User: The target is a DUF3006 domain-containing protein from Clostridium.

Target sequence: MKEMFYIVDRIEGNNAILEDKEGNIINVEITNIRGNLKEGSVLYKKDSLYFIDEEATRIRSEEINNLLKGLWED

Starting minibinder: SEKLRQERELIKEKFLELKRKGFLQRLVLETLIMIAEEGEERVKASGDPAIIKLYEDVLAEIKQEYRERFRRARKKLNGENPNQ

The two are predicted to dock like this:
């Protein structure tokens, strides 16, 4: 079974707007999310809950920052 | 002015690469817009209309992606039907 992961695009009040790897947008109540939630967090779904994957979040953030870094070092 | 053209092409290249990798969340797009707007200010001072247009085009493309993602997020926050 392929793992499904989601990215937190934004947090508004009690809701997090997530995006899956196919680009679909879903709205999830924060009460169904476990971990240190912030924009850019990587989540996986297990049953009815979403869990923060801290290592995947760190790796993703580093890759994004490396890509952006070239823009202001020129 | 050749340096400014190269800087614009790098912005476009990174935008497309970030898009292909699925990295275009809100904060990334805001960062790209900020960088492109700073570049646009420098090219407007150059007075070269061809380079100015190149920056306006890339900035418009990035802003269109930002607006589209904002619209989709607002729709989901209000439900697919805004009247719930």
């Amino acid at each position: 079974m392929k793992e499904m992961f989601y990215i937190v695009d934004r947090i508004e009040g009690n809701n997090a707007i997530l995006e899956d790897k196919e680009g679909n947008i879903i709205n999830v109540e924060i009460t169904n999310i476990r971990g240190n939630l912030k924009e850019g967090s990587v989540l996986y779904k297990k049953d009815s809950l979403y869990f923060i994957d801290e290592e995947a979040t760190r790796i993703r953030s580093e890759e994004i920052n490396n890509l952006l870094k070239g823009l202001w070092e020129d | 002015s050749e340096k400014l053209r190269q800087e614009r092409e790098l912005i476009k290249e990174k935008f497309l690469e970030l898009k292909r990798k699925g990295f275009l969340q809100r904060l990334v797009l805001e960062t790209l817009i900020m960088i492109a707007e700073e570049g646009e200010e420098r090219v407007k001072a150059s007075g070269d209309p061809a380079i100015i247009k190149l920056y306006e085009d890339v900035l418009a493309e990035i802003k269109q992606e930002y607006r589209e993602r904002f619209r989709r997020a607002r729709k989901k926050l209000n439900g697919e039907n805004p009247n719930q």

Expert: All structures and binding outcomes here are computed predictions, not measurements.

User: Does the binder's Lys76Leu variant gain or lose affinity compared with the start?

Expert: It gains predicted affinity and becomes the incumbent. In helix 3, Lys76 rests against target Ile25 and makes a backbone hydrogen bond to Asn27. Leucine gives up that bond but contacts target Ile17, Ile25, Ile26 and Asn27, probably suiting these isoleucine-rich strands better than a charged residue. Binder Gln25 and Pro82 also pick up contacts.

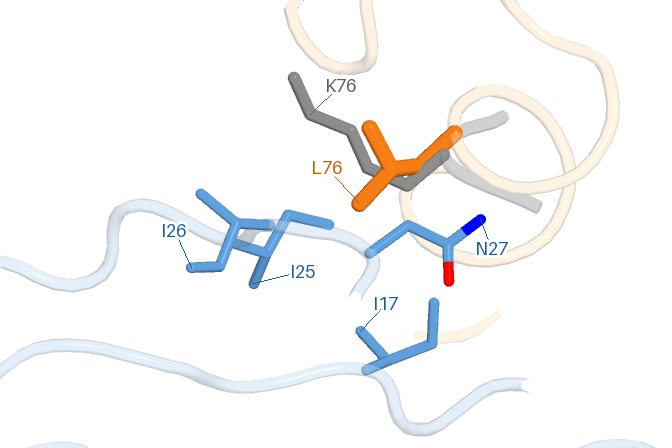
Lys76Leu, with the old side chain gray, the new one orange, and target Ile17, Ile25, Ile26 and Asn27 blue. Throughout, dashed lines are the polar contacts of just the one model drawn; only those that persist from model to model count as bonds in the text.

User: What is the net effect of Lys21Gly with Leu32Ile?

Expert: A large net loss in predicted binding. In the incumbent, Lys21 in helix 1 forms a salt bridge with target Glu63, while Leu32 in helix 2 grazes target Leu68 and Leu71. The variant cannot be placed reliably, and neither mutation can be blamed alone.

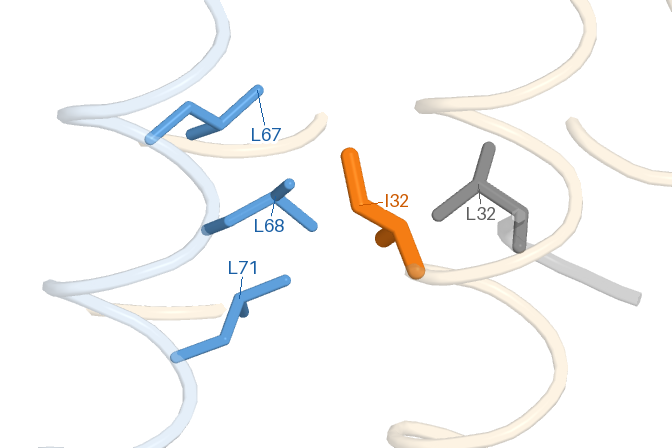
Leu32Ile beside target Leu67, Leu68 and Leu71.

User: Should Glu17Leu be considered a gain-of-binding variant?

Expert: No, it is predicted to be neutral, so Glu17 stays. This helix 1 glutamate lies against target Leu67, which leucine only brushes. Binder Lys14 gains a hydrogen bond to that residue's backbone, perhaps compensating.

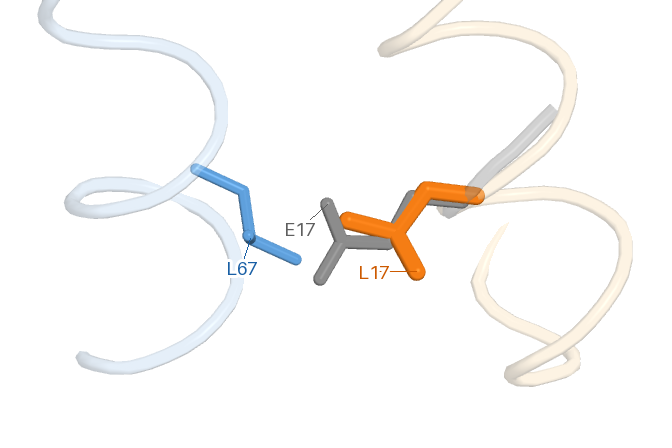
Glu17Leu beside target Leu67.

User: How does Leu27Lys with Arg72Gly stack up against the incumbent?

Expert: Far behind it in predicted binding. Leu27 in helix 2 leans on target Glu39, which lysine scarcely reaches. In helix 3, glycine loses Arg72's hydrogen bond to the target's Gly23 backbone and its contact with Ile25. Binder Gln25 and Ala73 also lose contacts. Removing the arginine plausibly matters, but its effect is not isolated.

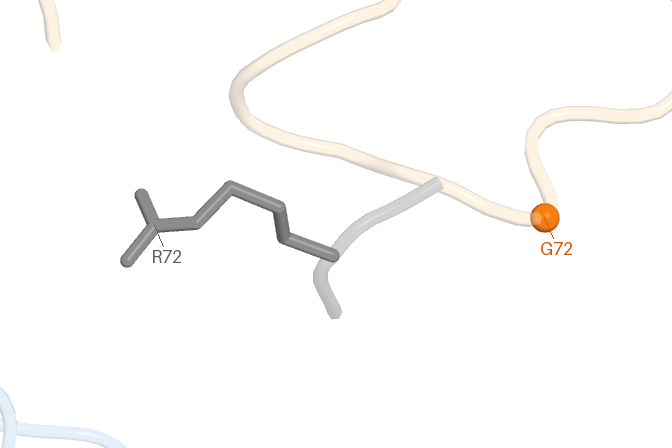
Arg72Gly, with the old binder laid onto the new pose.

User: After Lys14Glu, does the binder attach better than before?

Expert: No, it is predicted to attach far less well. Lys14 in helix 1 lies across target Leu67 and Leu71, and with glutamate no dependable arrangement emerges. A shorter, negatively charged side chain may cover those leucines poorly.

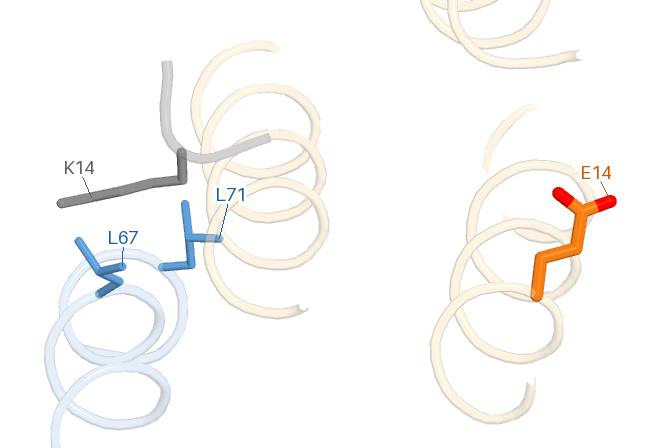
Lys14Glu laid onto the earlier pose, with target Leu67 and Leu71.

User: True or false: Lys3Asn would cost the binder some binding.

Expert: False; predicted binding is retained. Neither side chain at this helix 1 position holds a lasting target contact, which likely explains the tolerance. The incumbent stands.

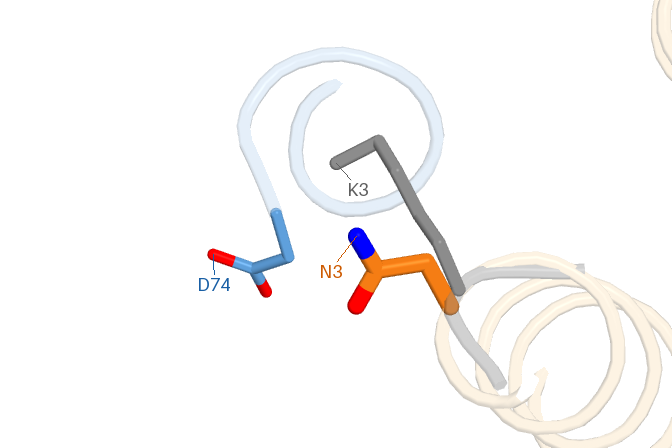
Lys3Asn with target Asp74.

User: Does Pro82Gln gain or lose affinity?

Expert: Neither; modelled affinity is conserved, and Pro82 stays. This loop proline touches target Ile25, whereas glutamine finds no stable partner, so that contact seems dispensable.

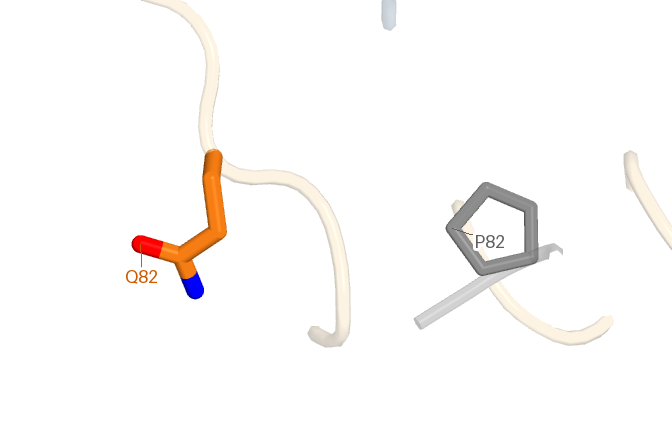
Pro82Gln, with the old binder laid onto the new pose.

User: What is the net effect of Lys3Arg with Leu18Asp?

Expert: A large net loss in computed binding, with no trustworthy bound structure. Both positions lie in helix 1, where Lys3 has no regular partner and Leu18 meets target Leu67. Putting a charge against that leucine is the likelier cause, though Leu18Asp is not seen alone.

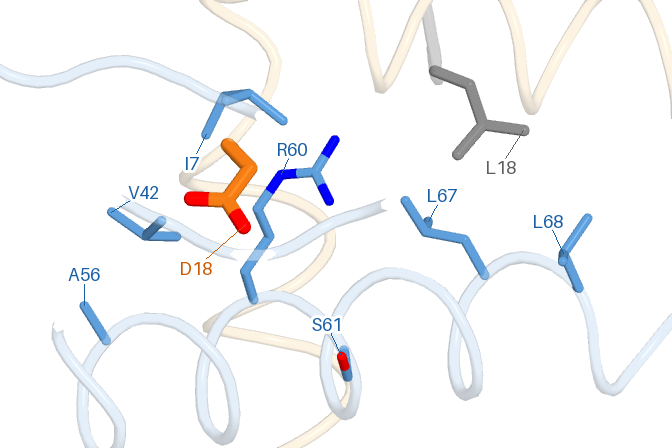
Leu18Asp laid onto the earlier pose, with target residues including Arg60, Leu67 and Leu68.

User: Is Lys21Leu a gain-of-binding variant?

Expert: No, predicted binding falls sharply, and the binder's placement becomes uncertain. Leucine cannot replace Lys21's salt bridge to target Glu63. The earlier glycine variant also removes this lysine, consistent with the charge pair being important.

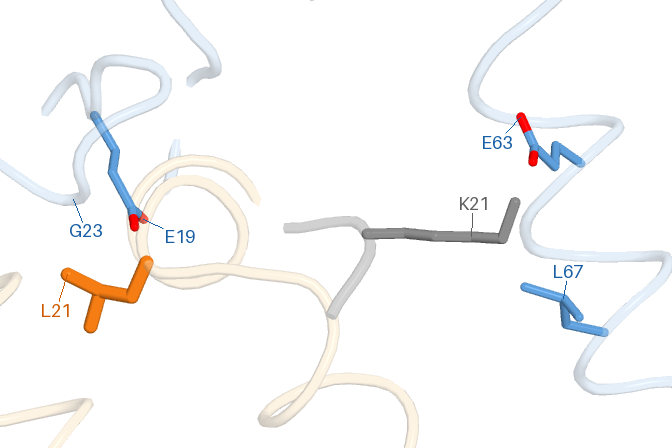
Lys21Leu laid onto the earlier pose, with target residues including Glu63 and Leu67.

User: How does Lys14Arg with Phe70Asp stack up?

Expert: Ahead in predicted binding, so both mutations enter the incumbent. Arg14 still covers target Leu67 and Leu71 and adds a hydrogen bond to the Leu67 backbone. In helix 3, Phe70 hardly reaches target Arg10, whereas aspartate forms a salt bridge with it. Either or both may supply the gain, which comes despite binder Arg69 losing its salt bridge to target Asp9, and binder Leu27 and Leu77 also shedding contacts.

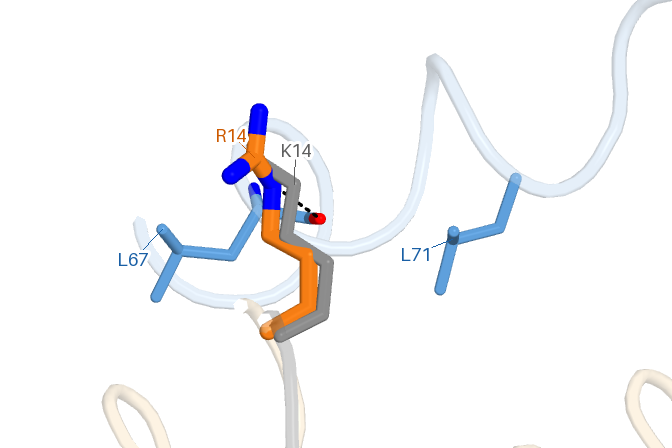
Lys14Arg beside target Leu67 and Leu71.

User: Does the binder attach better after Leu76Val?

Expert: No, it is expected to attach about as before, and Leu76 stays. Valine reaches the same target residues, Ile17, Ile25, Ile26 and Asn27, suggesting that a smaller hydrophobic side chain suffices.

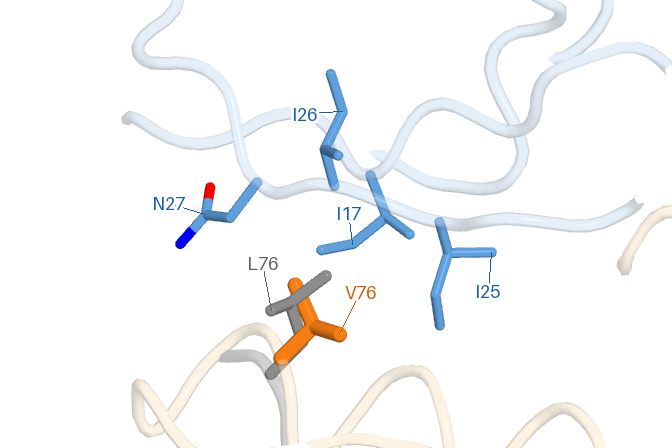
Leu76Val with target Ile17, Ile25, Ile26 and Asn27.

User: True or false: Leu10Pro would cost some binding.

Expert: False; modelled binding is retained, and the incumbent is unchanged. Leu10 in helix 1 sits against target Leu71, which proline only skims, and binder Leu32 loses touch with target Leu68. Proline also tends to disrupt helices. The contacts do not explain this tolerance.

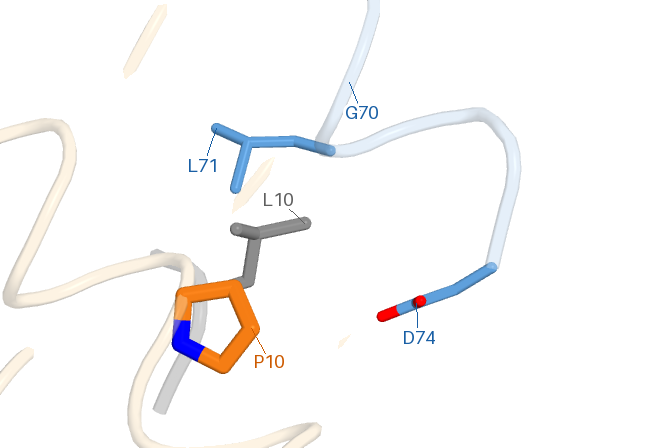
Leu10Pro with target Gly70, Leu71 and Asp74.

User: Does Arg14Phe gain or lose affinity?

Expert: It loses predicted affinity. Phenylalanine keeps contact with target Leu67 and Leu71 and adds Gly70, but forfeits the hydrogen bond to the Leu67 backbone. Binder Glu17 and Leu32 also lose their contacts with target Leu67 and Leu68, respectively. Together with Lys14Glu, this suggests a preference for a long, flexible, positively charged side chain.

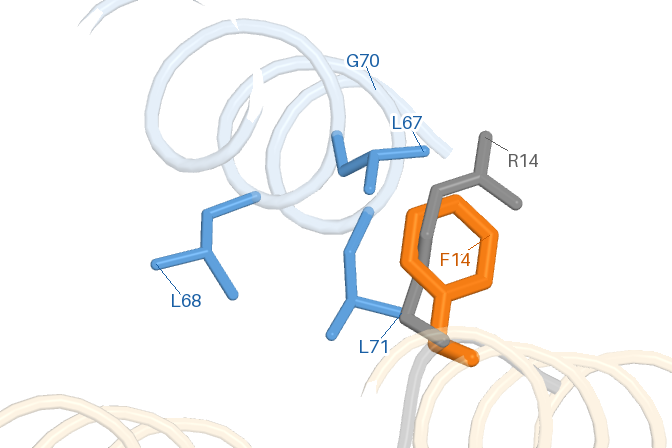
Arg14Phe with target Leu67, Leu68, Gly70 and Leu71.

User: What is the net effect of Arg8Ile?

Expert: A net gain in predicted binding, making this the incumbent. Arg8 in helix 1 has no persistent target contact, while isoleucine settles against target Trp72, plausibly giving the ring a nonpolar partner. Binder Glu7 gains contact with Trp72 too, plus a hydrogen bond to the target's Glu73 backbone. Binder Ile11 now meets target Leu71, although binder Ile35 stops packing against the tryptophan.

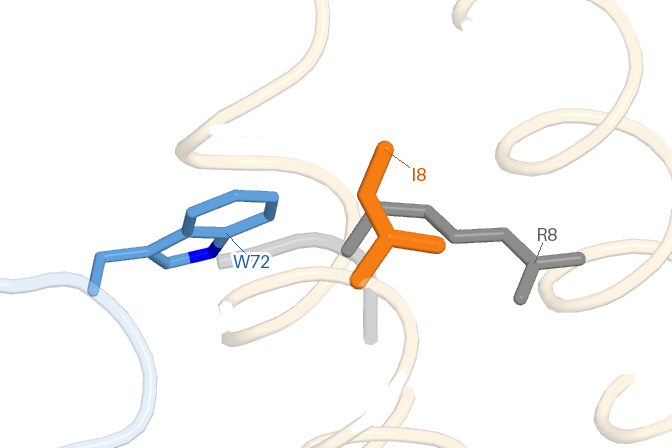
Arg8Ile beside target Trp72.

User: Should Arg26Lys count as a gain-of-binding variant?

Expert: No, the computed effect is neutral, so Arg26 stays. In helix 2, both residues make a backbone hydrogen bond to target Asp9, touch target Asp9 and Arg10, and form a salt bridge with target Glu39. Lysine avoids arginine's close approach to the like charge of Arg10, without evident benefit.

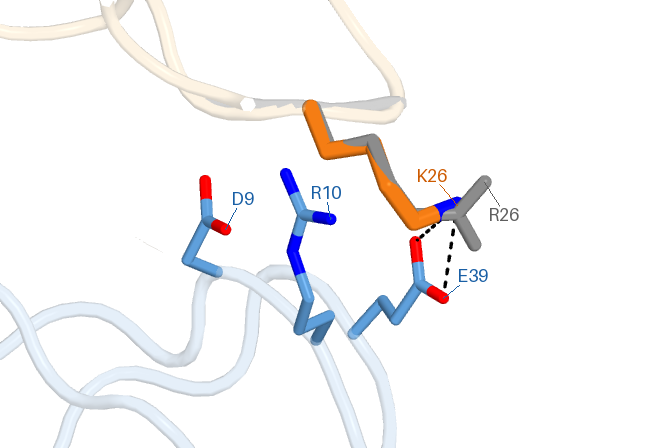
Arg26Lys with target Asp9, Arg10 and Glu39.

User: How does Leu76Ile stack up against the incumbent?

Expert: Roughly level in predicted binding, so leucine remains. Isoleucine loses target Ile17 but keeps Ile25, Ile26 and Asn27. Across the residues tried here, hydrophobic character appears to matter more than exact shape.

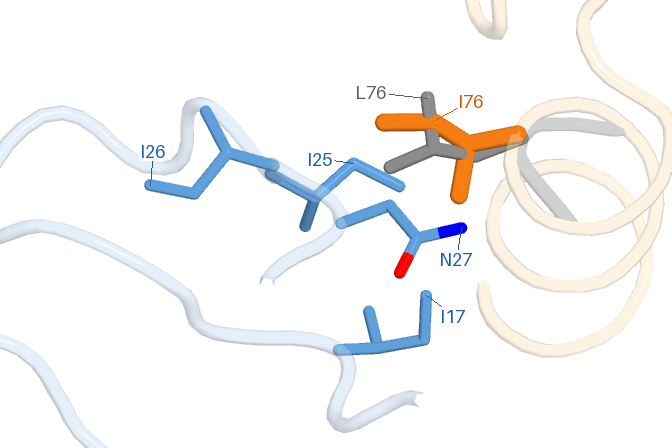
Leu76Ile with target Ile17, Ile25, Ile26 and Asn27.

User: Which design is best overall?

Expert: The one carrying Arg8Ile, Lys14Arg, Phe70Asp and Lys76Leu. Its predicted binding is far better than the start's, and its interface is confidently modelled.

Final sequence: SEKLRQEIELIKERFLELKRKGFLQRLVLETLIMIAEEGEERVKASGDPAIIKLYEDVLAEIKQEYRERDRRARKLLNGENPNQ

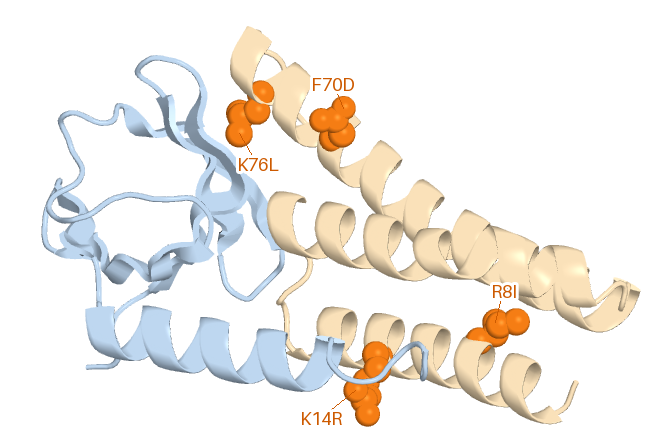
The final complex, with the target pale blue, the binder pale orange, and side chains that differ from the start as orange spheres.

User: What does this target want from a binder?

Expert: The predictions favor aliphatic side chains at two binder positions: isoleucine at 8 against target Trp72, and leucine, valine or isoleucine at 76 against the strands around target Ile25. Along the target helix, they favor arginine or lysine at binder position 14 and Lys21 opposite target Glu63. Binder Leu18, Phe23, Val28, Leu32 and Ile35 supply nonpolar contacts there, though their individual contributions are unresolved.

Among the other polar contacts, arginine or lysine serves at binder position 26, opposite target Glu39. Binder Asp70 facing target Arg10, and binder Arg72 facing the target's Gly23 backbone, look worth keeping, on evidence from paired mutations only.

The predictions disfavor glutamate or phenylalanine at binder position 14, removing the charge at 21 and, less certainly, aspartate at 18 or glycine at 72.